# Shaping a minibinder against Helicobacter CQA43_01685

The target is CQA43_01685, a UPF0102 protein from Helicobacter, or possibly one domain of it. The site of interest comprises a strand, one face of a helix and nearby loops.

Target sequence: MIKNSPNTTQKGKEAESFACEFLGKQGFAILERNFHTRFGELDIIAKKNGILHFVEVKSGVGFEPVYNLTPAKLKKLTKTLNIYLNQQSIQVPYCLSALILSKQTASDNFCVRWLENLTMF

Our starting point is a 68-residue minibinder with no reliable placement on the target: VELNGRPRPGFREVEKVYFPPSDKSDREIVEELLRLLRIDSEGEQERYRFALRRDPEHIRIEVFRRLQ

Predicted structure:
């Protein structure tokens, strides 16, 4: 078998695992991770207080993660989350949220920025 | 540093920021936060309020911005 992911983002997987741990400690229930469609991927799907959060995770070491939430990215995320909602027949409140994880060096702890309700901003 | 845990009317929470625990003063934490958020001028700073709390696992800041 010859399958190479030239960069499966070992750092991305670490950041996502940290994000799930962080969200759990904040009282979120993690419903799903890495939900894929032909239109895109949702990093984390979580729920708290009856509200569904589609959480995008961004991370950086030695730099502040830039906001890569362009209009085009938001449009892709919105299409993808609507597929999820339809497949699950979900009719609960929902929002897009972002979890921005940064640290100066690999050995440092993450600083966390939690941007809630991006679609209402 | 804002010590009031409850925001004034006309402000809404826009994000939460969590720093690792440290012995830095509240003032030093807020200064770092302003740099992180790129809030550079006194006029821009006046549009924000912060509620800072220290927990064993992190320093949590709720960030509020004035509605305009």
């Amino acid at each position: 078998m010859i399958k190479n992911s030239p960069n499966t983002t070992q750092k991305g997987k670490e950041a996502e695992s940290f994000a799930c741990e962080f969200l759990g400690k904040q009282g979120f229930a993690i419903l799903e991770r890495n939900f894929h469609t032909r239109f895109g991927e949702l990093d984390i799907i979580a729920k708290k207080n009856g509200i569904l959060h589609f959480v995008e995770v961004k991370s950086g070491v030695g730099f502040e993660p830039v906001y890569n939430l362009t209009p085009a990215k938001l449009k892709k995320l919105t299409k993808t989350l609507n597929i999820y909602l339809n497949q699950q027949s979900i009719q609960v409140p929902y929002c897009l949220s972002a979890l921005i994880l940064s640290k100066q060096t690999a050995s440092d702890n993450f600083c966390v920025r939690w941007l809630e309700n991006l679609t209402m901003f | 540093v804002e010590l009031n845990g409850r925001p004034r009317p006309g402000f809404r929470e826009v994000e939460k920021v969590y720093f690792p625990p440290s012995d830095k003063s509240d003032r030093e934490i807020v200064e770092e936060l302003l740099r992180l958020l790129r809030i550079d001028s006194e006029g821009e700073q006046e549009r924000y309020r912060f509620a800072l709390r220290r927990d064993p696992e992190h320093i949590r800041i709720e960030v509020f911005r004035r509605l305009q």

All structures and outcomes here are computed predictions, with nothing measured at the bench. Each candidate is compared with the template, the best design so far.

## 1. Arg6Ile

Arg6 sits in a binder loop, with no partner we can assign. With Arg6Ile, the binder is predicted to bind about as tightly as before. Trading a charge for a branched hydrocarbon leaves the placement unresolved, and the template stays.

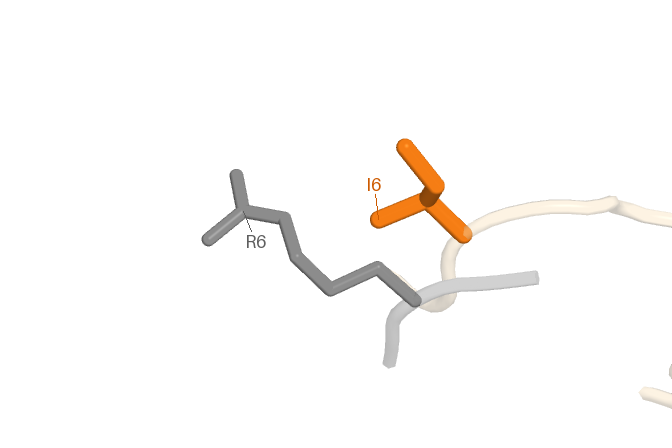
Binder change Arg6Ile, with the old side chain gray and the new one orange; target residues, otherwise blue, are too distant to draw. Each close-up shows one of several predicted models, with close polar atoms joined by dashes; the text follows the consensus of the predictions, so the two can differ.

## 2. Tyr18Asp, Phe19Pro and Leu36Arg

This candidate replaces two aromatics in the binder's first strand and a leucine in its first helix, none with defined contacts. The variant is expected to lose affinity, and it finds no settled pose. Proline may disrupt the strand, but we cannot separate the three changes.

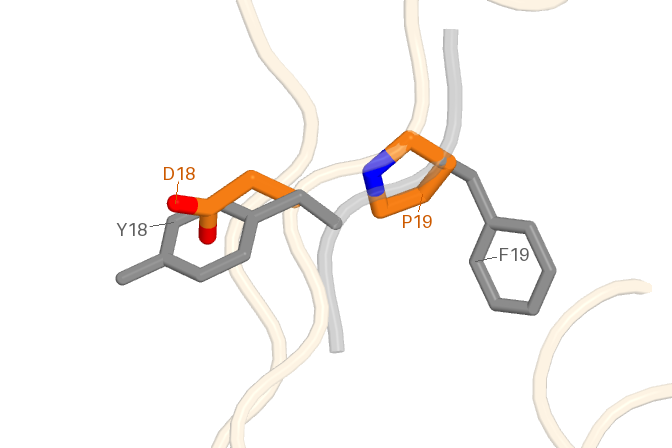
Tyr18Asp and Phe19Pro, with the old binder laid onto the new pose and no target residue within drawing range.

## 3. Asp55Glu

Asp55, in the binder's second strand, has no established partner. The Asp55Glu change compromises predicted affinity. Glutamate keeps the charge and adds one methylene, and with the docking still uncertain, no contact explains the loss.

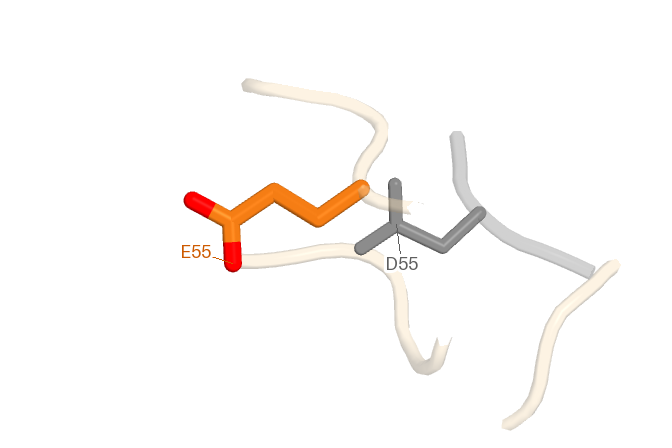
Asp55Glu, with no target residue near enough to show.

## 4. Leu37Gln

Leu37 lies in the binder's first helix, its contacts undetermined. If Leu37Gln is introduced, binding is predicted to weaken. The pose remains unclear, so a preference for a nonpolar side chain here is only an inference.

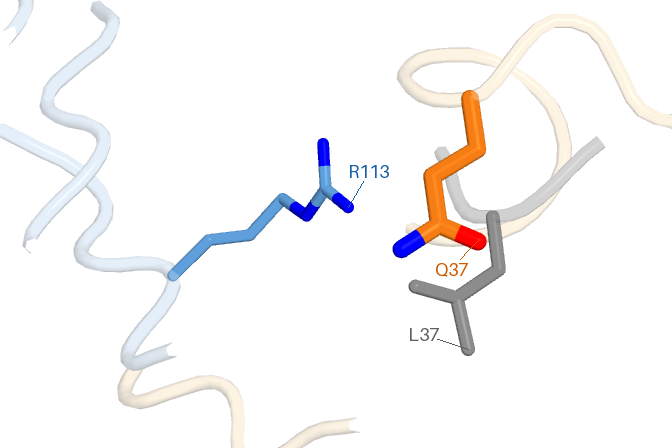
Leu37Gln, shown with target Arg113.

## 5. Tyr18His, Pro20Ile and Leu36Ala

These changes span the first strand, the following loop and the first helix of our unplaced binder. Following all three, it binds about as strongly as before in the prediction.

It does acquire a defined pose. Binder His18 pairs backbones with target Tyr94, hydrogen-bonds to Thr119, and rests against both and Met120. Binder Ile20 meets target Leu85, and binder Ala36 meets target Pro93. A definite pose need not mean a better design, and we keep the starting template.

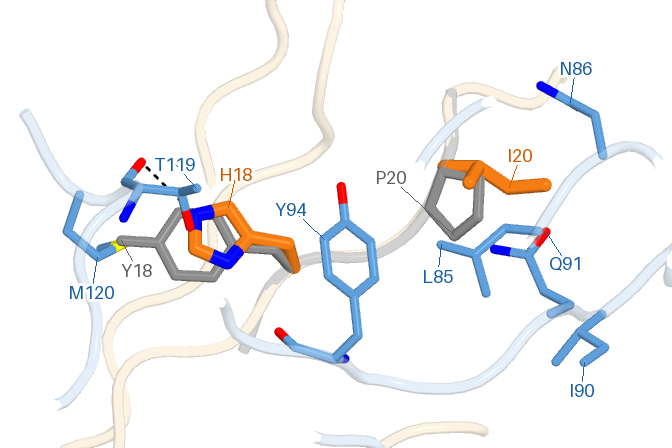
Tyr18His and Pro20Ile, with the old binder laid onto the new pose near target residues including Leu85, Tyr94, Thr119 and Met120.

## 6. Pro20Val

Here the binder's loop proline, which has no assigned contact, changes alone. When you put Pro20Val into the binder, computed affinity falls. No reliable pose emerges; perhaps the proline ring usefully restrains the end of the strand.

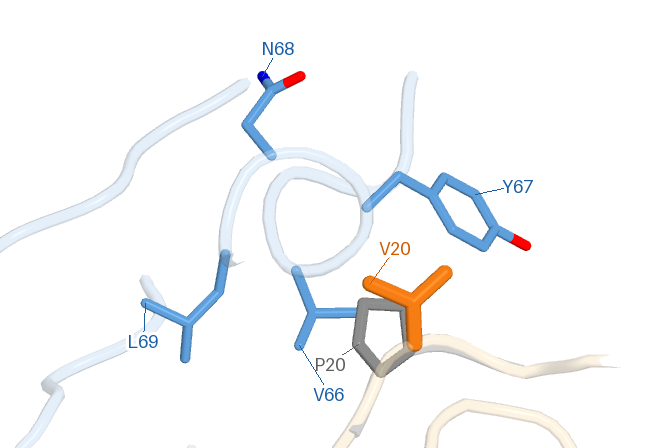
Pro20Val near target Val66, Tyr67, Asn68 and Leu69, with the old binder superposed on the new pose.

## 7. Pro20Gly

The same proline, still without a known partner, becomes glycine. With Pro20Gly, the modelled binder appears to bind less tightly and remains unplaced. Both valine and glycine free the backbone, which fits a role for rigidity, though isoleucine is tolerated alongside other changes.

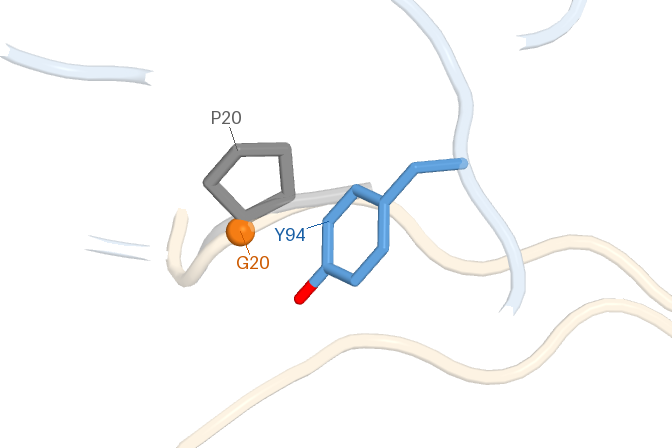
Pro20Gly near target Tyr94, with the old binder superposed on the new pose.

## 8. Arg12Leu, Glu15Ala and Tyr18Ile

Three residues of the binder's first strand, all without defined contacts, become aliphatic. This variant is predicted to lose affinity. Its docking is unresolved too, so we cannot tell whether the lost charges or the lost ring matter more.

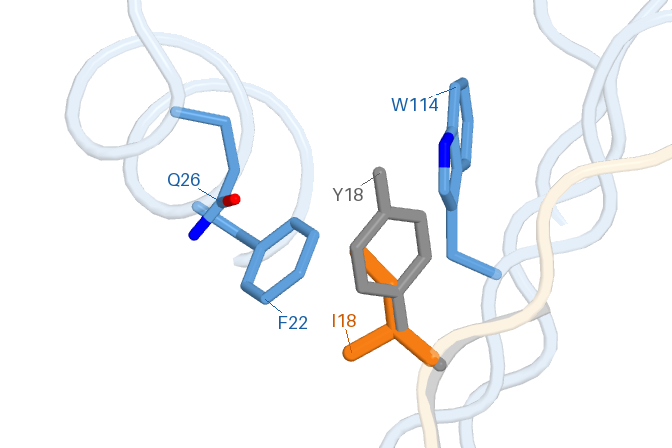
Tyr18Ile with target Phe22, Gln26 and Trp114, the old binder laid onto the new pose.

## 9. Phe19Leu

Phe19, also in the binder's first strand, has no assignable partner. The Phe19Leu change boosts predicted affinity, and this candidate becomes the template.

Binder Leu19 nestles against target Cys111, and the pose is now defined, with binder Lys16 and Tyr18 pairing backbones with target Trp114 and Val112. Leucine stays hydrophobic but is smaller than phenylalanine, which may let the two strands come together.

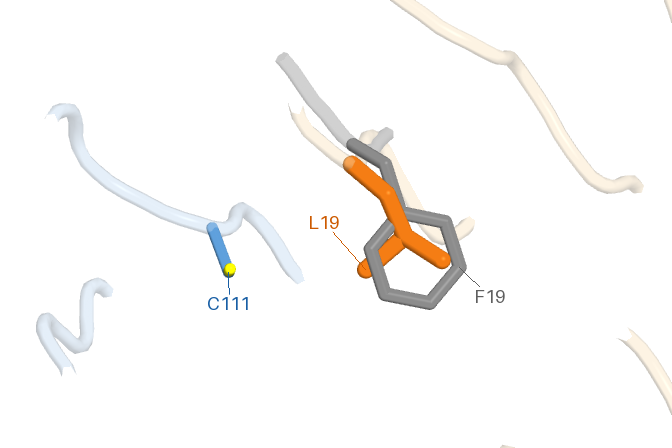
Phe19Leu beside target Cys111.

## 10. Tyr18Val

In the new template, binder Tyr18 lies against target Phe22, Gln26 and Val112, hydrogen-bonding to Gln26 as well as the Val112 backbone. If Tyr18Val is introduced, binding is expected to weaken sharply.

The defined pose disappears. Valine generally suits strands, so the likelier problem is reach: it probably cannot span from the target's strand to its helix as tyrosine does.

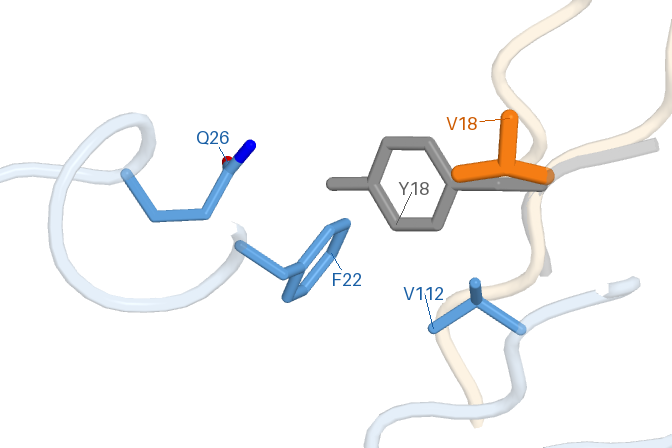
Tyr18Val with target Phe22, Gln26 and Val112, the variant laid onto the earlier pose.

## 11. Glu57Leu

Glu57, in a binder loop, only grazes target Lys25. Following Glu57Leu, the binder is predicted to bind more weakly. Its placement also becomes uncertain. Opposite charges attract without close packing, so the carboxylate may contribute more than its light contact suggests.

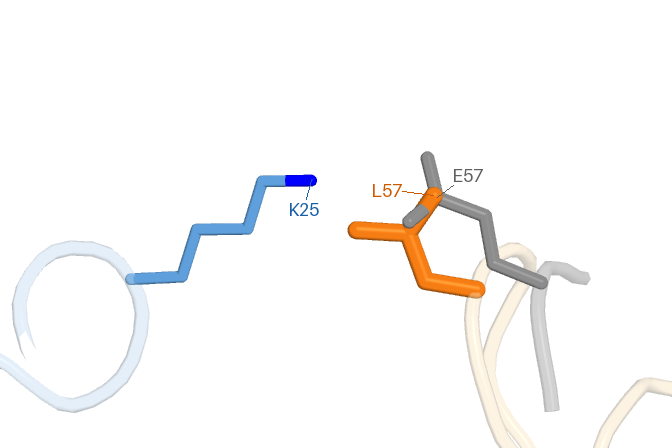
Glu57Leu beside target Lys25.

## 12. Lys16Gly

Binder Lys16 leans on target Trp114 while their backbones hydrogen-bond. When you put Lys16Gly into the binder, predicted affinity falls steeply.

No dependable pose survives. Glycine can still make backbone bonds in principle, but it offers the tryptophan no side chain to rest against and probably loosens the pairing strand.

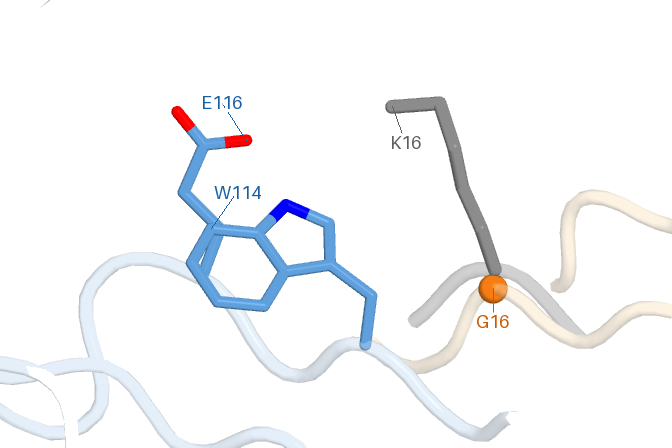
Lys16Gly with target Trp114 and Glu116, the variant laid onto the earlier pose.

## 13. His58Tyr

His58, in the binder's third strand, makes no consistent target contact. With His58Tyr, the binder is predicted to bind far more tightly, and the change joins Phe19Leu in the template.

Tyr58 settles against target Phe22, which binder Tyr18 also touches. The larger ring plausibly completes an aromatic cluster, adding a hold on the target's helix beside the paired strands.

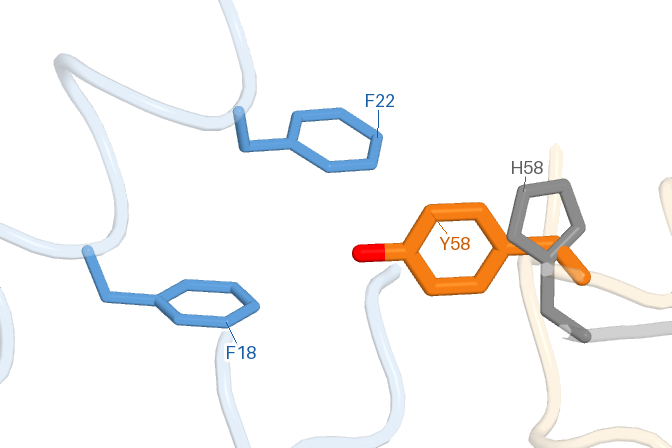
His58Tyr with target Phe18 and Phe22.

## 14. Glu15Tyr, Lys16Leu and Tyr18Val

Binder Glu15 forms a salt bridge with target Arg113 and touches Leu115. Along the same strand, binder Lys16 engages target Trp114, and binder Tyr18 meets target Phe22, Gln26 and Val112. The triple variant is expected to lose a great deal of affinity.

It can no longer be placed reliably. Tyr18Val is damaging alone and may account for this, so the other two changes cannot be judged separately.

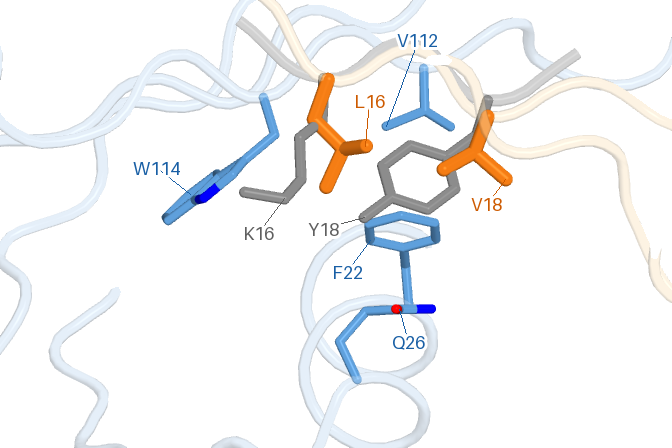
Tyr18Val and Lys16Leu with target Phe22, Gln26, Val112 and Trp114, the variant laid onto the earlier pose.

## 15. Leu37Ala

From the binder's first helix, Leu37 reaches target Phe63. The Leu37Ala change severely compromises computed affinity.

Alanine makes no lasting contact, and neighbouring binder Arg38 loses its packing against target Pro65. Together with the glutamine result, this suggests that the helix needs both bulk and hydrophobicity here to stay seated.

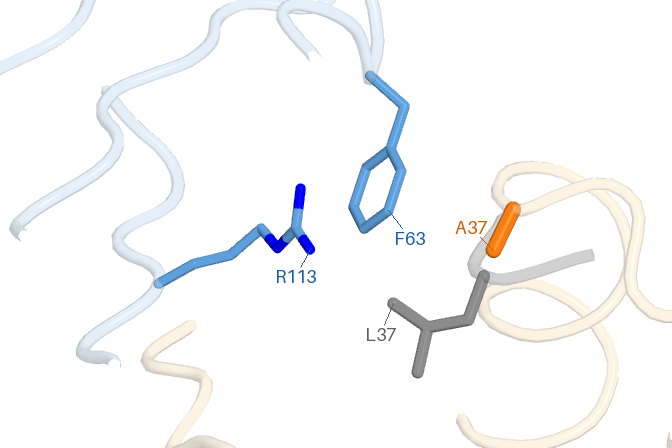
Leu37Ala with target Phe63 and Arg113.

## 16. Tyr18Arg

Binder Tyr18 still contacts target Phe22 and Gln26 and pairs with Val112. If Tyr18Arg is introduced, modelled binding weakens greatly.

The pose is again undefined. Arginine has ample length, so reach alone seems insufficient; this largely nonpolar patch probably prefers an uncharged aromatic ring.

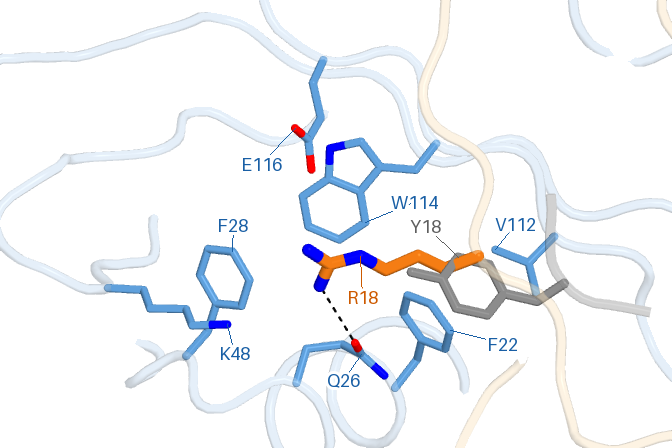
Tyr18Arg amid target residues including Phe22, Gln26, Val112 and Trp114.

## 17. Leu3Ile, Val14Thr and Val30Ala

Binder Leu3, in a loop, and Val30, in the first helix, have no persistent target contacts, while first-strand Val14 just brushes target Leu115. Following these changes, the binder is predicted to bind more strongly, and all three are kept.

Ile3 and Ala30 still lack steady partners, and Thr14 brushes the same leucine. Elsewhere, binder Pro20 gains target Asn109, while binder Tyr18, Leu36 and Arg38 lose their packing against target Gln26, Phe63 and Pro65, respectively. The binder may have shifted, but these contacts do not explain the gain, and no single change can take the credit.

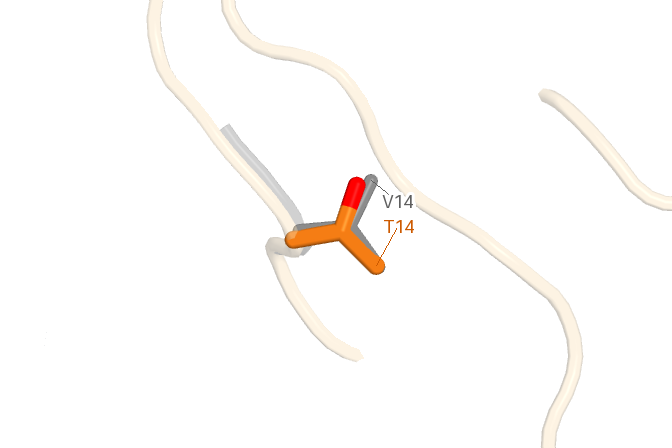
Val14Thr, with no target residue close enough to draw.

## What this target wants

The best design carries Leu3Ile, Val14Thr, Phe19Leu, Val30Ala and His58Tyr. It has a confidently modelled interface and is predicted to bind far better than the start.

Final sequence: VEINGRPRPGFRETEKVYLPPSDKSDREIAEELLRLLRIDSEGEQERYRFALRRDPEYIRIEVFRRLQ

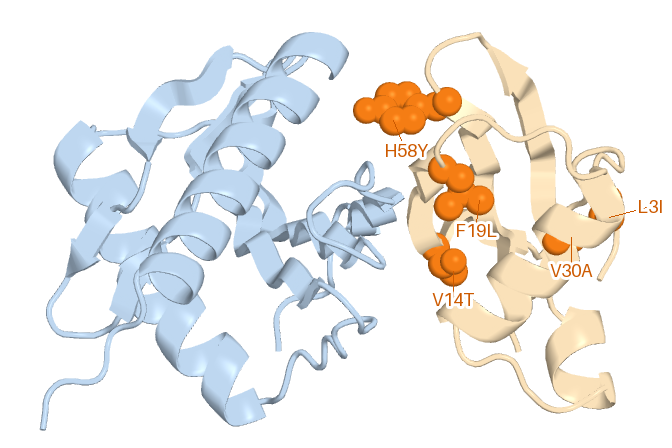
The final complex, with the target pale blue, the binder pale orange and side chains that differ from the start as orange spheres.

The predictions favor a binder strand that pairs with target Val112 and Trp114 through binder Tyr18 and Lys16. Position 16 seems to need a side chain that can lie against the tryptophan, and position 19 does better with leucine than phenylalanine against target Cys111. Binder Pro20 follows the strand, touching target Asn109 and Cys111.

They also favor tyrosines at binder positions 18 and 58 around target Phe22, and a bulky nonpolar residue at 37. In the final model, binder Leu37 rests on target Arg113, and binder Leu36 on target Glu64. Acidic side chains complement the target's basic ones: binder Glu15 and Glu57 form salt bridges with target Arg113 and Lys25, although Glu15 is never changed alone.

The predictions argue against glycine at binder position 16, valine or arginine at 18, valine or glycine at 20, a small or polar residue at 37, and leucine in place of the charge at 57. They also prefer aspartate to glutamate at 55, for reasons the contacts do not reveal.